Client: A tryptophan, set in a strand among hydrophobic neighbours, stands out in this site on an ATPase from Solitalea. I have a 93-residue minibinder to go with it.

The target sequence is MNKVSYKTEINAPTEKVWSVLWEDKTYRDWSGVFHPENHIVSDWEVGGRILFVDNKGNGAFAQIIENTPNEFMSFKHLGWVGDWKELPLDYEVTINGKVMRWTEVTESYLLHEKNGITTLTVEMVGPKSDWEEYGNVVYPKALQRVKDLAEMN

The starting binder is MKRRRIELDLDDDSGDPGSAISRLKRLIKQALEAIEELGDDPEEARVLFSMLINIIMDYVGQYLQDLELDEEAIEEIVEEAEEEFEELMEARR

Predicted complex (target, then binder):
Amino acid sequence: MNKVSYKTEINAPTEKVWSVLWEDKTYRDWSGVFHPENHIVSDWEVGGRILFVDNKGNGAFAQIIENTPNEFMSFKHLGWVGDWKELPLDYEVTINGKVMRWTEVTESYLLHEKNGITTLTVEMVGPKSDWEEYGNVVYPKALQRVKDLAEMN
Amino acid sequence: MKRRRIELDLDDDSGDPGSAISRLKRLIKQALEAIEELGDDPEEARVLFSMLINIIMDYVGQYLQDLELDEEAIEEIVEEAEEEFEELMEARR
């Protein structure tokens, strides 16, 4: 199992950062660095599904492991979504040797506030594979956008 | 539990504007070949096709920053791919 983490410090309370992360309008904004029009479809229940899809129903799905508002969100990637349908088979897709999507990776968002500053930590834990290279490209950009949005106003 | 592997590869031909369109089309062609080789039923094949197109577009947007394709050209390429996919599925009947 490999572990990767990305961290940023945000001059805003955890409630604001949490809202930016998971409310639909701001989620679409910061997650757009991954894919245009990306958004969440979920009932937000622990043990339930969380889908990360575009307006054509293409993307990924996971199971929510933890959801503690303003503190901790965690989900385990289970597979892909195409045309609004979960793909039942487990696929590994590489383009030019780069792993494009992950299965069995647990992705977690941790918030900790001290002296008015929120530390946002994103941790990914999964089987050894090439998924780390994709994350190293996109997550620093995504977290900078979360920071910008949360510090607005 | 056997994980299915789909490997798509580009030729290393950067710097030519015409090659950007050719690279995108080549990735799509390889995706269609993978779908044909896997032989999944039509419903699963359609889900896989949609997934692979999405992944290819993500790759182009994130790793091939020197591409100067506009949205209209990309949409036409994807529409052509959808037609080819439908022909592939019809040929299985």

How are they arranged?

Consultant: All structures and outcomes here come from a structural model, so they are plausible predictions that no measurement has verified. The tryptophan is target W80. The binder's strand pairs with the target's backbone at E92, T94 and N96, while its second helix lies across W80 and V93. Each round is compared with the running best, initially the starting binder.

Client: What happens with I6T and N54D together?

Consultant: Binder I6, in the strand, rests against target Y91 and makes backbone hydrogen bonds with E92 and T94. Binder N54, in the second helix, hydrogen-bonds to target H35 and touches N58. Predicted binding is much weaker, and the model cannot place the variant reliably. Lost hydrophobic contact or the added charge could be responsible.

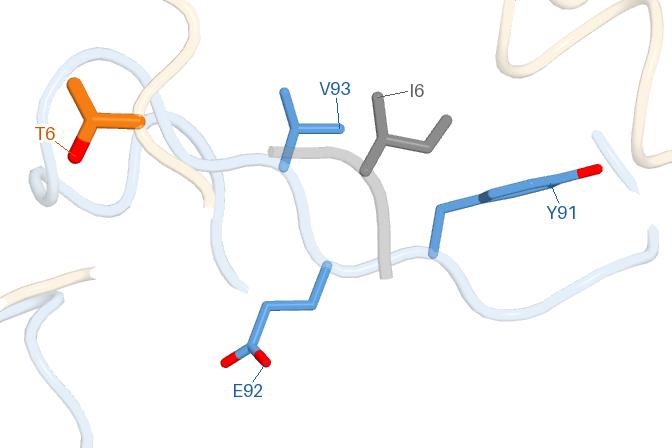
I6T overlaid on the earlier pose near target Y91, E92 and V93, with the old side chain gray, the new one orange and target residues blue. Dashes in these pictures mark polar contacts in a single prediction; a bond that most other predictions lack is treated as absent in the text.

Client: And E7H with L27K?

Consultant: Binder E7, in the strand, grazes target T94, and L27, in the first helix, contacts target I95. Predicted binding is about the same. H7 brushes target T94 and G97, while K27 has no stable partner. The pose shifts, and new contacts between the binder's N-terminus and target P88, L89 and D90 may offset losses at I95 and M100.

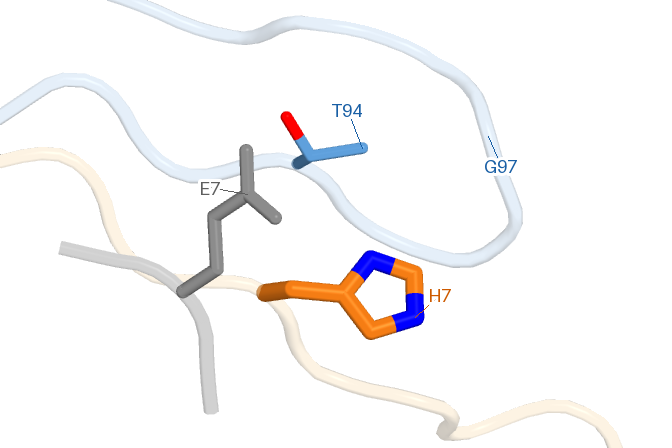
E7H beside target T94 and G97.

Client: How does D58K fare?

Consultant: Binder D58, in the second helix, hydrogen-bonds to target H35. Reversing its charge leaves predicted binding essentially unchanged. The lysine touches target Y134 instead, which suggests the H35 bond is replaceable.

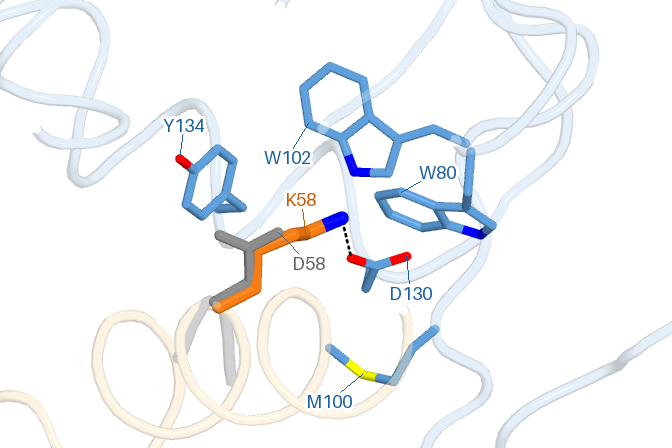
D58K, with the old binder overlaid on the new pose, near target W80, M100, W102 and Y134.

Client: What about E7L, L8V and Y59F?

Consultant: Binder E7 skims target T94. Its strand neighbour L8 bonds to the backbone of target T94 and N96 and leans on I95, as does Y59 from the second helix. Predicted binding comes out weaker. L7 now rests on target T94 and F59 on I95 and N96. V8 keeps the backbone bonds but loses I95, and the binder's L27 and I55 lose target I95 and M100, respectively. Looser packing may contribute, though similar losses were tolerated with E7H and L27K.

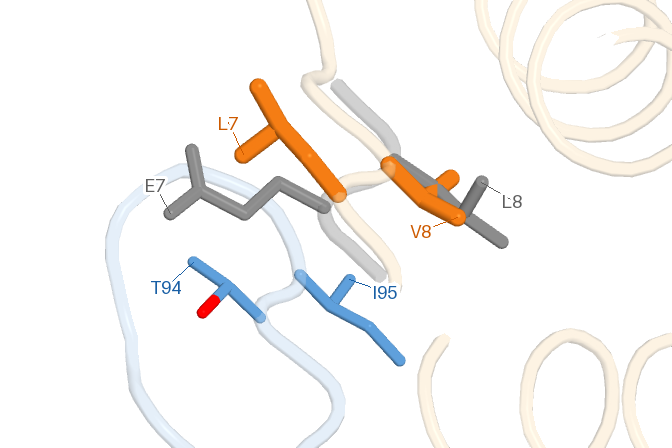
L8V and E7L beside target T94 and I95.

Client: What does E44T do?

Consultant: Binder E44, early in the second helix, lies against target L87. There is no real difference in predicted binding. Threonine only grazes target L87 and Y91, so the original contact probably contributes little.

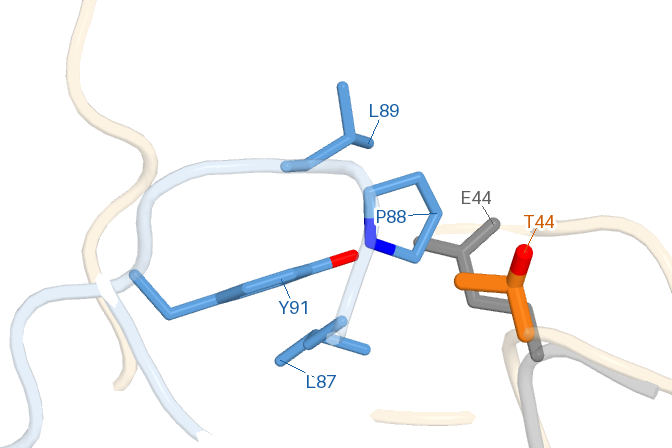
E44T near target L87, P88, L89 and Y91.

Client: Suppose I6N is paired with L27F.

Consultant: Binder I6 sits against target Y91 within the paired strand, and L27 meets target I95. Predicted binding is far weaker, with no dependable pose. Both variants with a polar residue at position 6 have now fared badly, hinting that Y91 favors a hydrophobic partner, but each carries a second change.

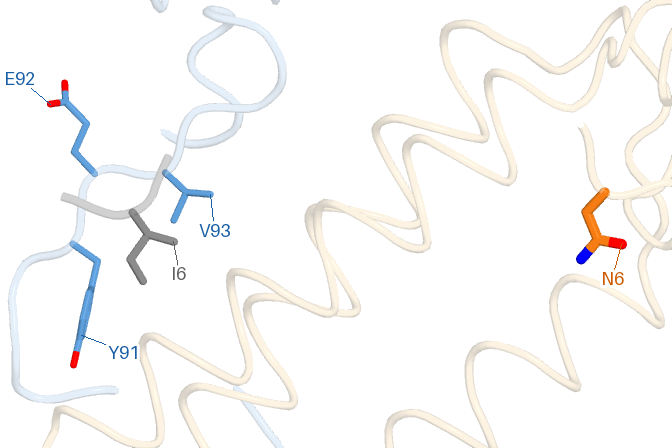
I6N overlaid on the earlier pose near target Y91, E92 and V93.

Client: And R46K?

Consultant: Binder R46, in the second helix, makes glancing contact with target D83. Predicted binding holds level. Lysine keeps both the charge and the faint contact, which probably explains why.

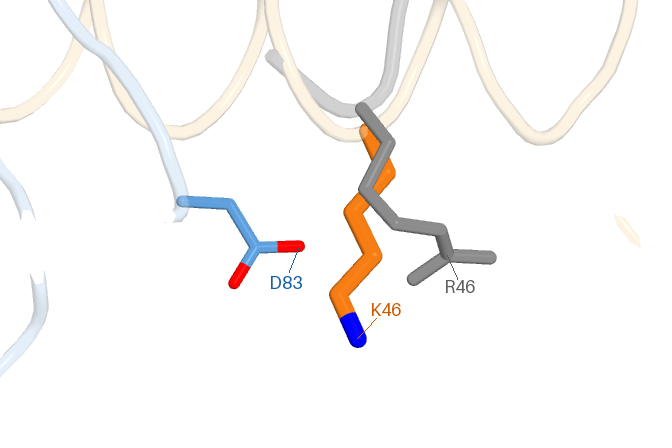
R46K beside target D83.

Client: How about R4I, R5F and L38Y?

Consultant: Binder R4, in the loop before the strand, touches and hydrogen-bonds to target Y91, with backbone bonds to D90 and E92. Binder R5 forms a salt bridge with target E92, and L38, in the first helix, grazes Y91. Together they leave predicted binding about where it was. I4 keeps the backbone bonds and Y91 contact, F5 lies against E92, and Y38 has no lasting partner. Binder M1 and K2 pick up target D90, perhaps compensating for the lost polar interactions.

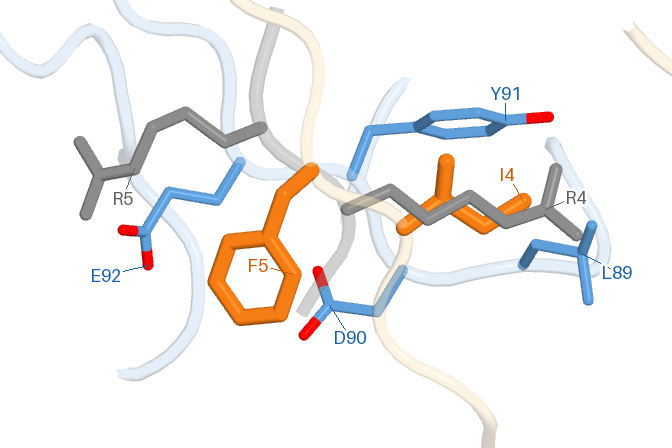
R4I and R5F near target L89, D90, Y91 and E92.

Client: What does L8E do by itself?

Consultant: Binder L8 pairs with the backbone of target T94 and N96, its side chain against I95. The change makes predicted binding much weaker, and no trustworthy pose emerges. The likely cost is putting a carboxylate, which prefers water, against a hydrocarbon side chain.

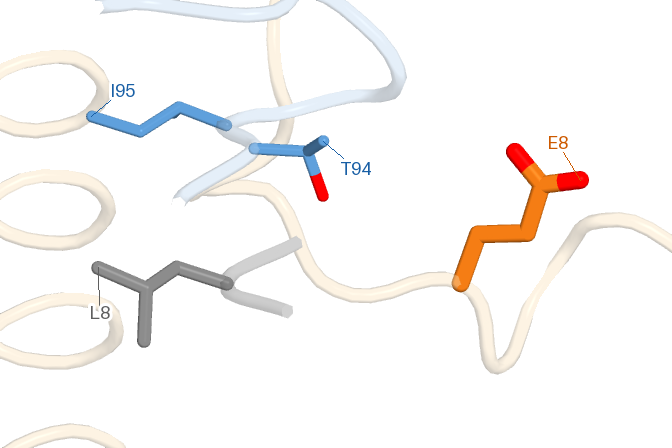
L8E overlaid on the earlier pose near target T94 and I95.

Client: What about V47A?

Consultant: Binder V47, in the second helix, contacts target G82 and L87. Predicted binding is stronger, so this becomes the running best. Alanine keeps both contacts, and binder S50 now reaches target D83. The smaller side chain may let the helix settle closer.

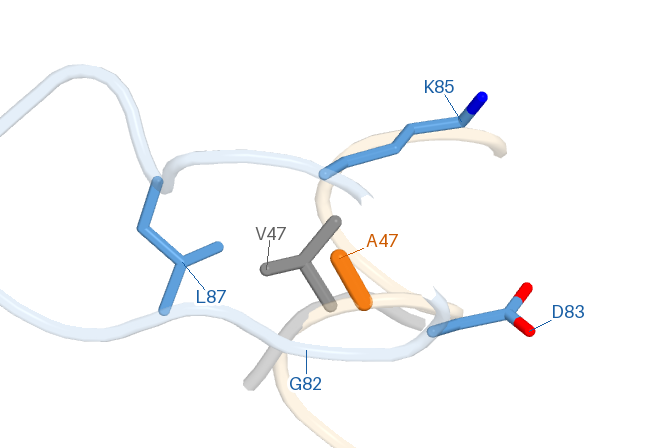
V47A near target G82, D83, K85 and L87.

Client: And N54S on that background?

Consultant: Binder N54 hydrogen-bonds to target H35 and touches N58. Serine gives stronger predicted binding and is carried forward. It keeps N58 but gives up H35. Elsewhere, binder M1 gains target D90, and E44 loses a hydrogen bond to target Y91. These contacts offer no clear explanation.

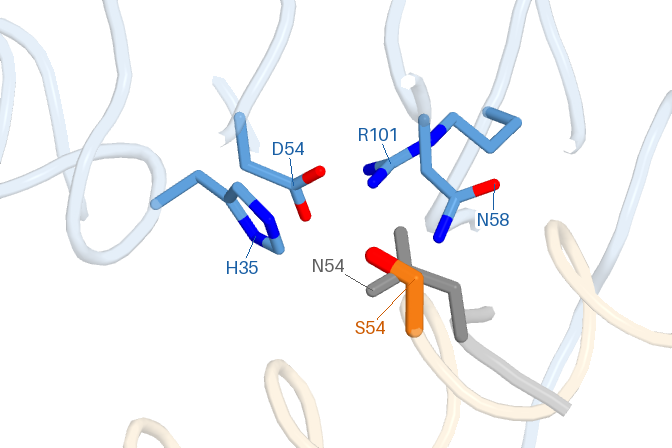
N54S near target H35, D54, N58 and R101.

Client: What happens with L8M and A47K?

Consultant: Binder L8 lies on target I95 in the paired strand, and A47 sits against target G82 and L87. This pair has much weaker predicted binding. M8 retains the leucine's contacts, while K47 adds target K85 to its neighbours. Binder R4 gains a hydrogen bond to target Y91, but E43 loses target K85 and S50 its bond to target N58. A long, positive side chain may crowd this spot and repel K85, although methionine could share the blame.

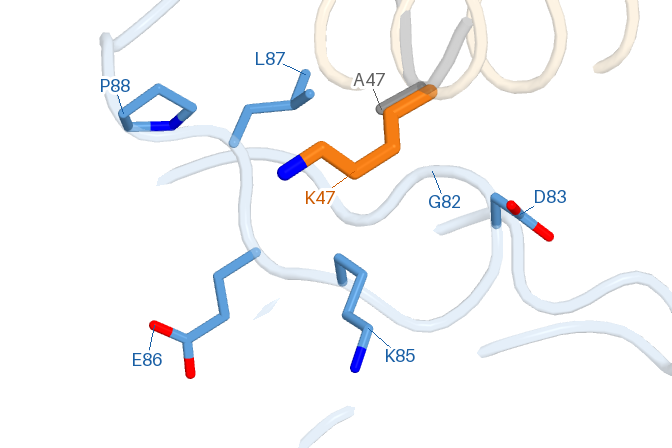
A47K near target G82, D83, K85 and L87.

Client: And R3Y with S54P?

Consultant: Binder R3, in the opening loop, forms salt bridges with target D90 and E92, and S54 touches target N58. Predicted binding ends up far weaker. Y3 only skims target D90, E92 and R101. P54 still meets N58, but binder S50 loses its hydrogen bond there. Either the missing salt bridges or proline's tendency to disrupt a helix could account for it.

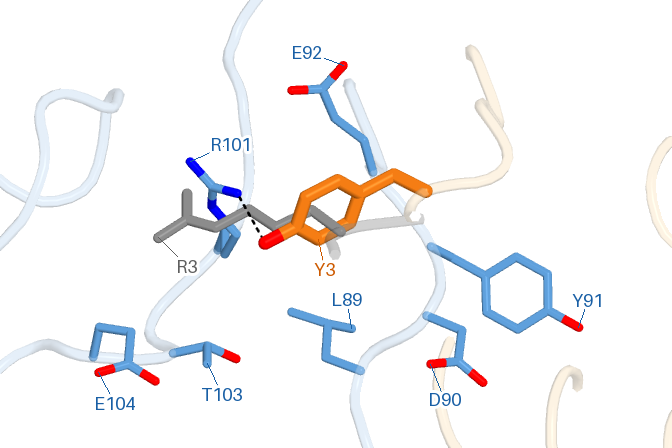
R3Y near target D90, E92, R101 and E104.

Client: How does R46Q fare?

Consultant: Binder R46 just brushes target D83. Removing the charge makes no appreciable difference to predicted binding. Glutamine brushes D83 too, so positive charge seems unnecessary here.

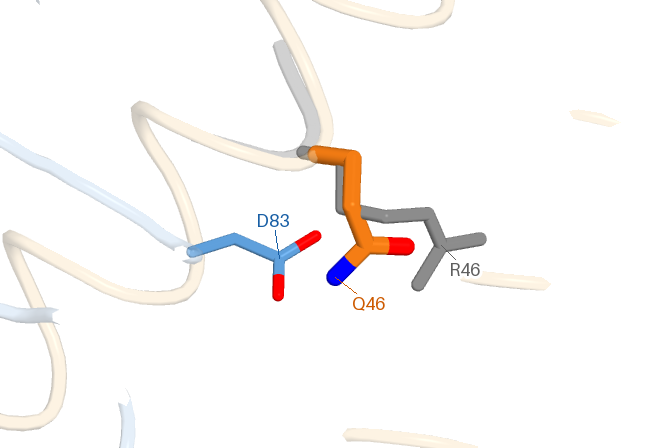
R46Q beside target D83.

Client: What about E7T, I55Y and G61A?

Consultant: Binder E7 grazes target T94. In the second helix, I55 contacts target V93 and M100, and G61 has no consistent partner. Predicted binding is stronger, and all three changes join the running best. T7 and A61 make no new contacts, but Y55 spreads across target W80, V93, I95 and M100 and hydrogen-bonds to the backbone of V93 and M100. Binder Y59 also gains target N96 and K98. A ring covering hydrophobic surface, with a hydroxyl reaching backbone, is a plausible cause, though this round does not isolate it.

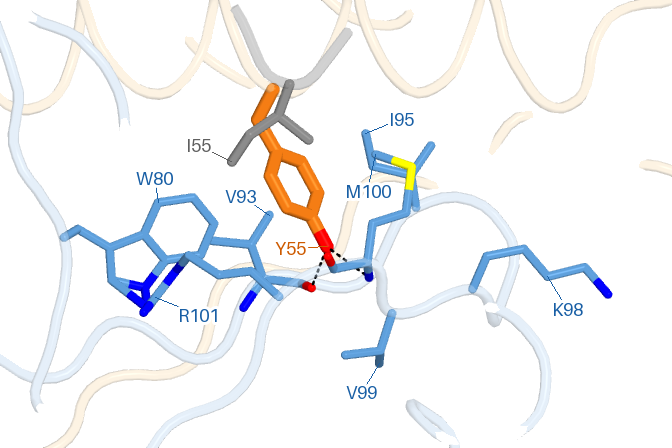
I55Y near target W80, V93, I95 and M100.

Client: And L10A with D58A?

Consultant: Binder L10, in the loop after the strand, lightly touches target N96. Binder D58 hydrogen-bonds to target H35 and contacts M100. The pair makes predicted binding stronger and is kept. A10 forms a backbone hydrogen bond to N96, and A58 meets target Y134. The pose shifts: among other rearrangements, binder R4 gains a hydrogen bond to target Y91, while R3 loses a salt bridge to target E104. Smaller side chains may allow a better fit, but their separate effects are unknown.

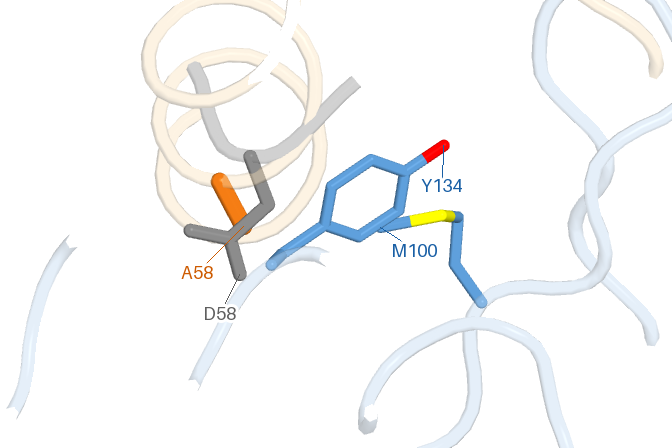
D58A, with the old binder overlaid on the new pose, near target M100 and Y134.

Client: Which design is best overall?

Consultant: The one carrying E7T, L10A, V47A, N54S, I55Y, D58A and G61A. Its predicted binding is much stronger than the starting binder's, and its interface is modelled with confidence.

Its sequence is MKRRRITLDADDDSGDPGSAISRLKRLIKQALEAIEELGDDPEEARALFSMLISYIMAYVAQYLQDLELDEEAIEEIVEEAEEEFEELMEARR

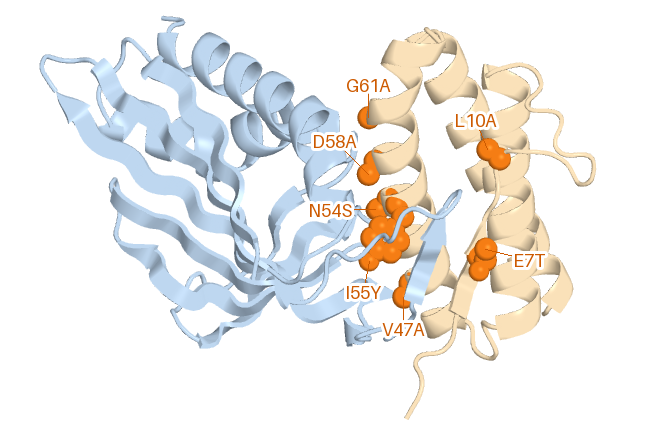
The whole final complex, with the target pale blue, the binder pale orange and side chains that differ from the start as orange spheres.

Client: So what does this target want from a binder?

Consultant: The predictions favor a strand paired with target E92, T94 and N96, with hydrophobic binder I6 against Y91 and L8 against I95. In the second helix, they favor alanine at 47 and serine at 54, each supported by a single change. In the final pose, these join binder M51 and Y55 around target W80. Tyrosine at 55, alanines at 10 and 58, and keeping arginine at 3 near target D90 are favored only on evidence from combined changes. Binder positions 44 and 46 look tolerant.

The clearest thing to avoid is a negative charge at binder position 8. Less certainly, the predictions disfavor polar residues at 6, lysine at 47, and aspartate or proline at 54.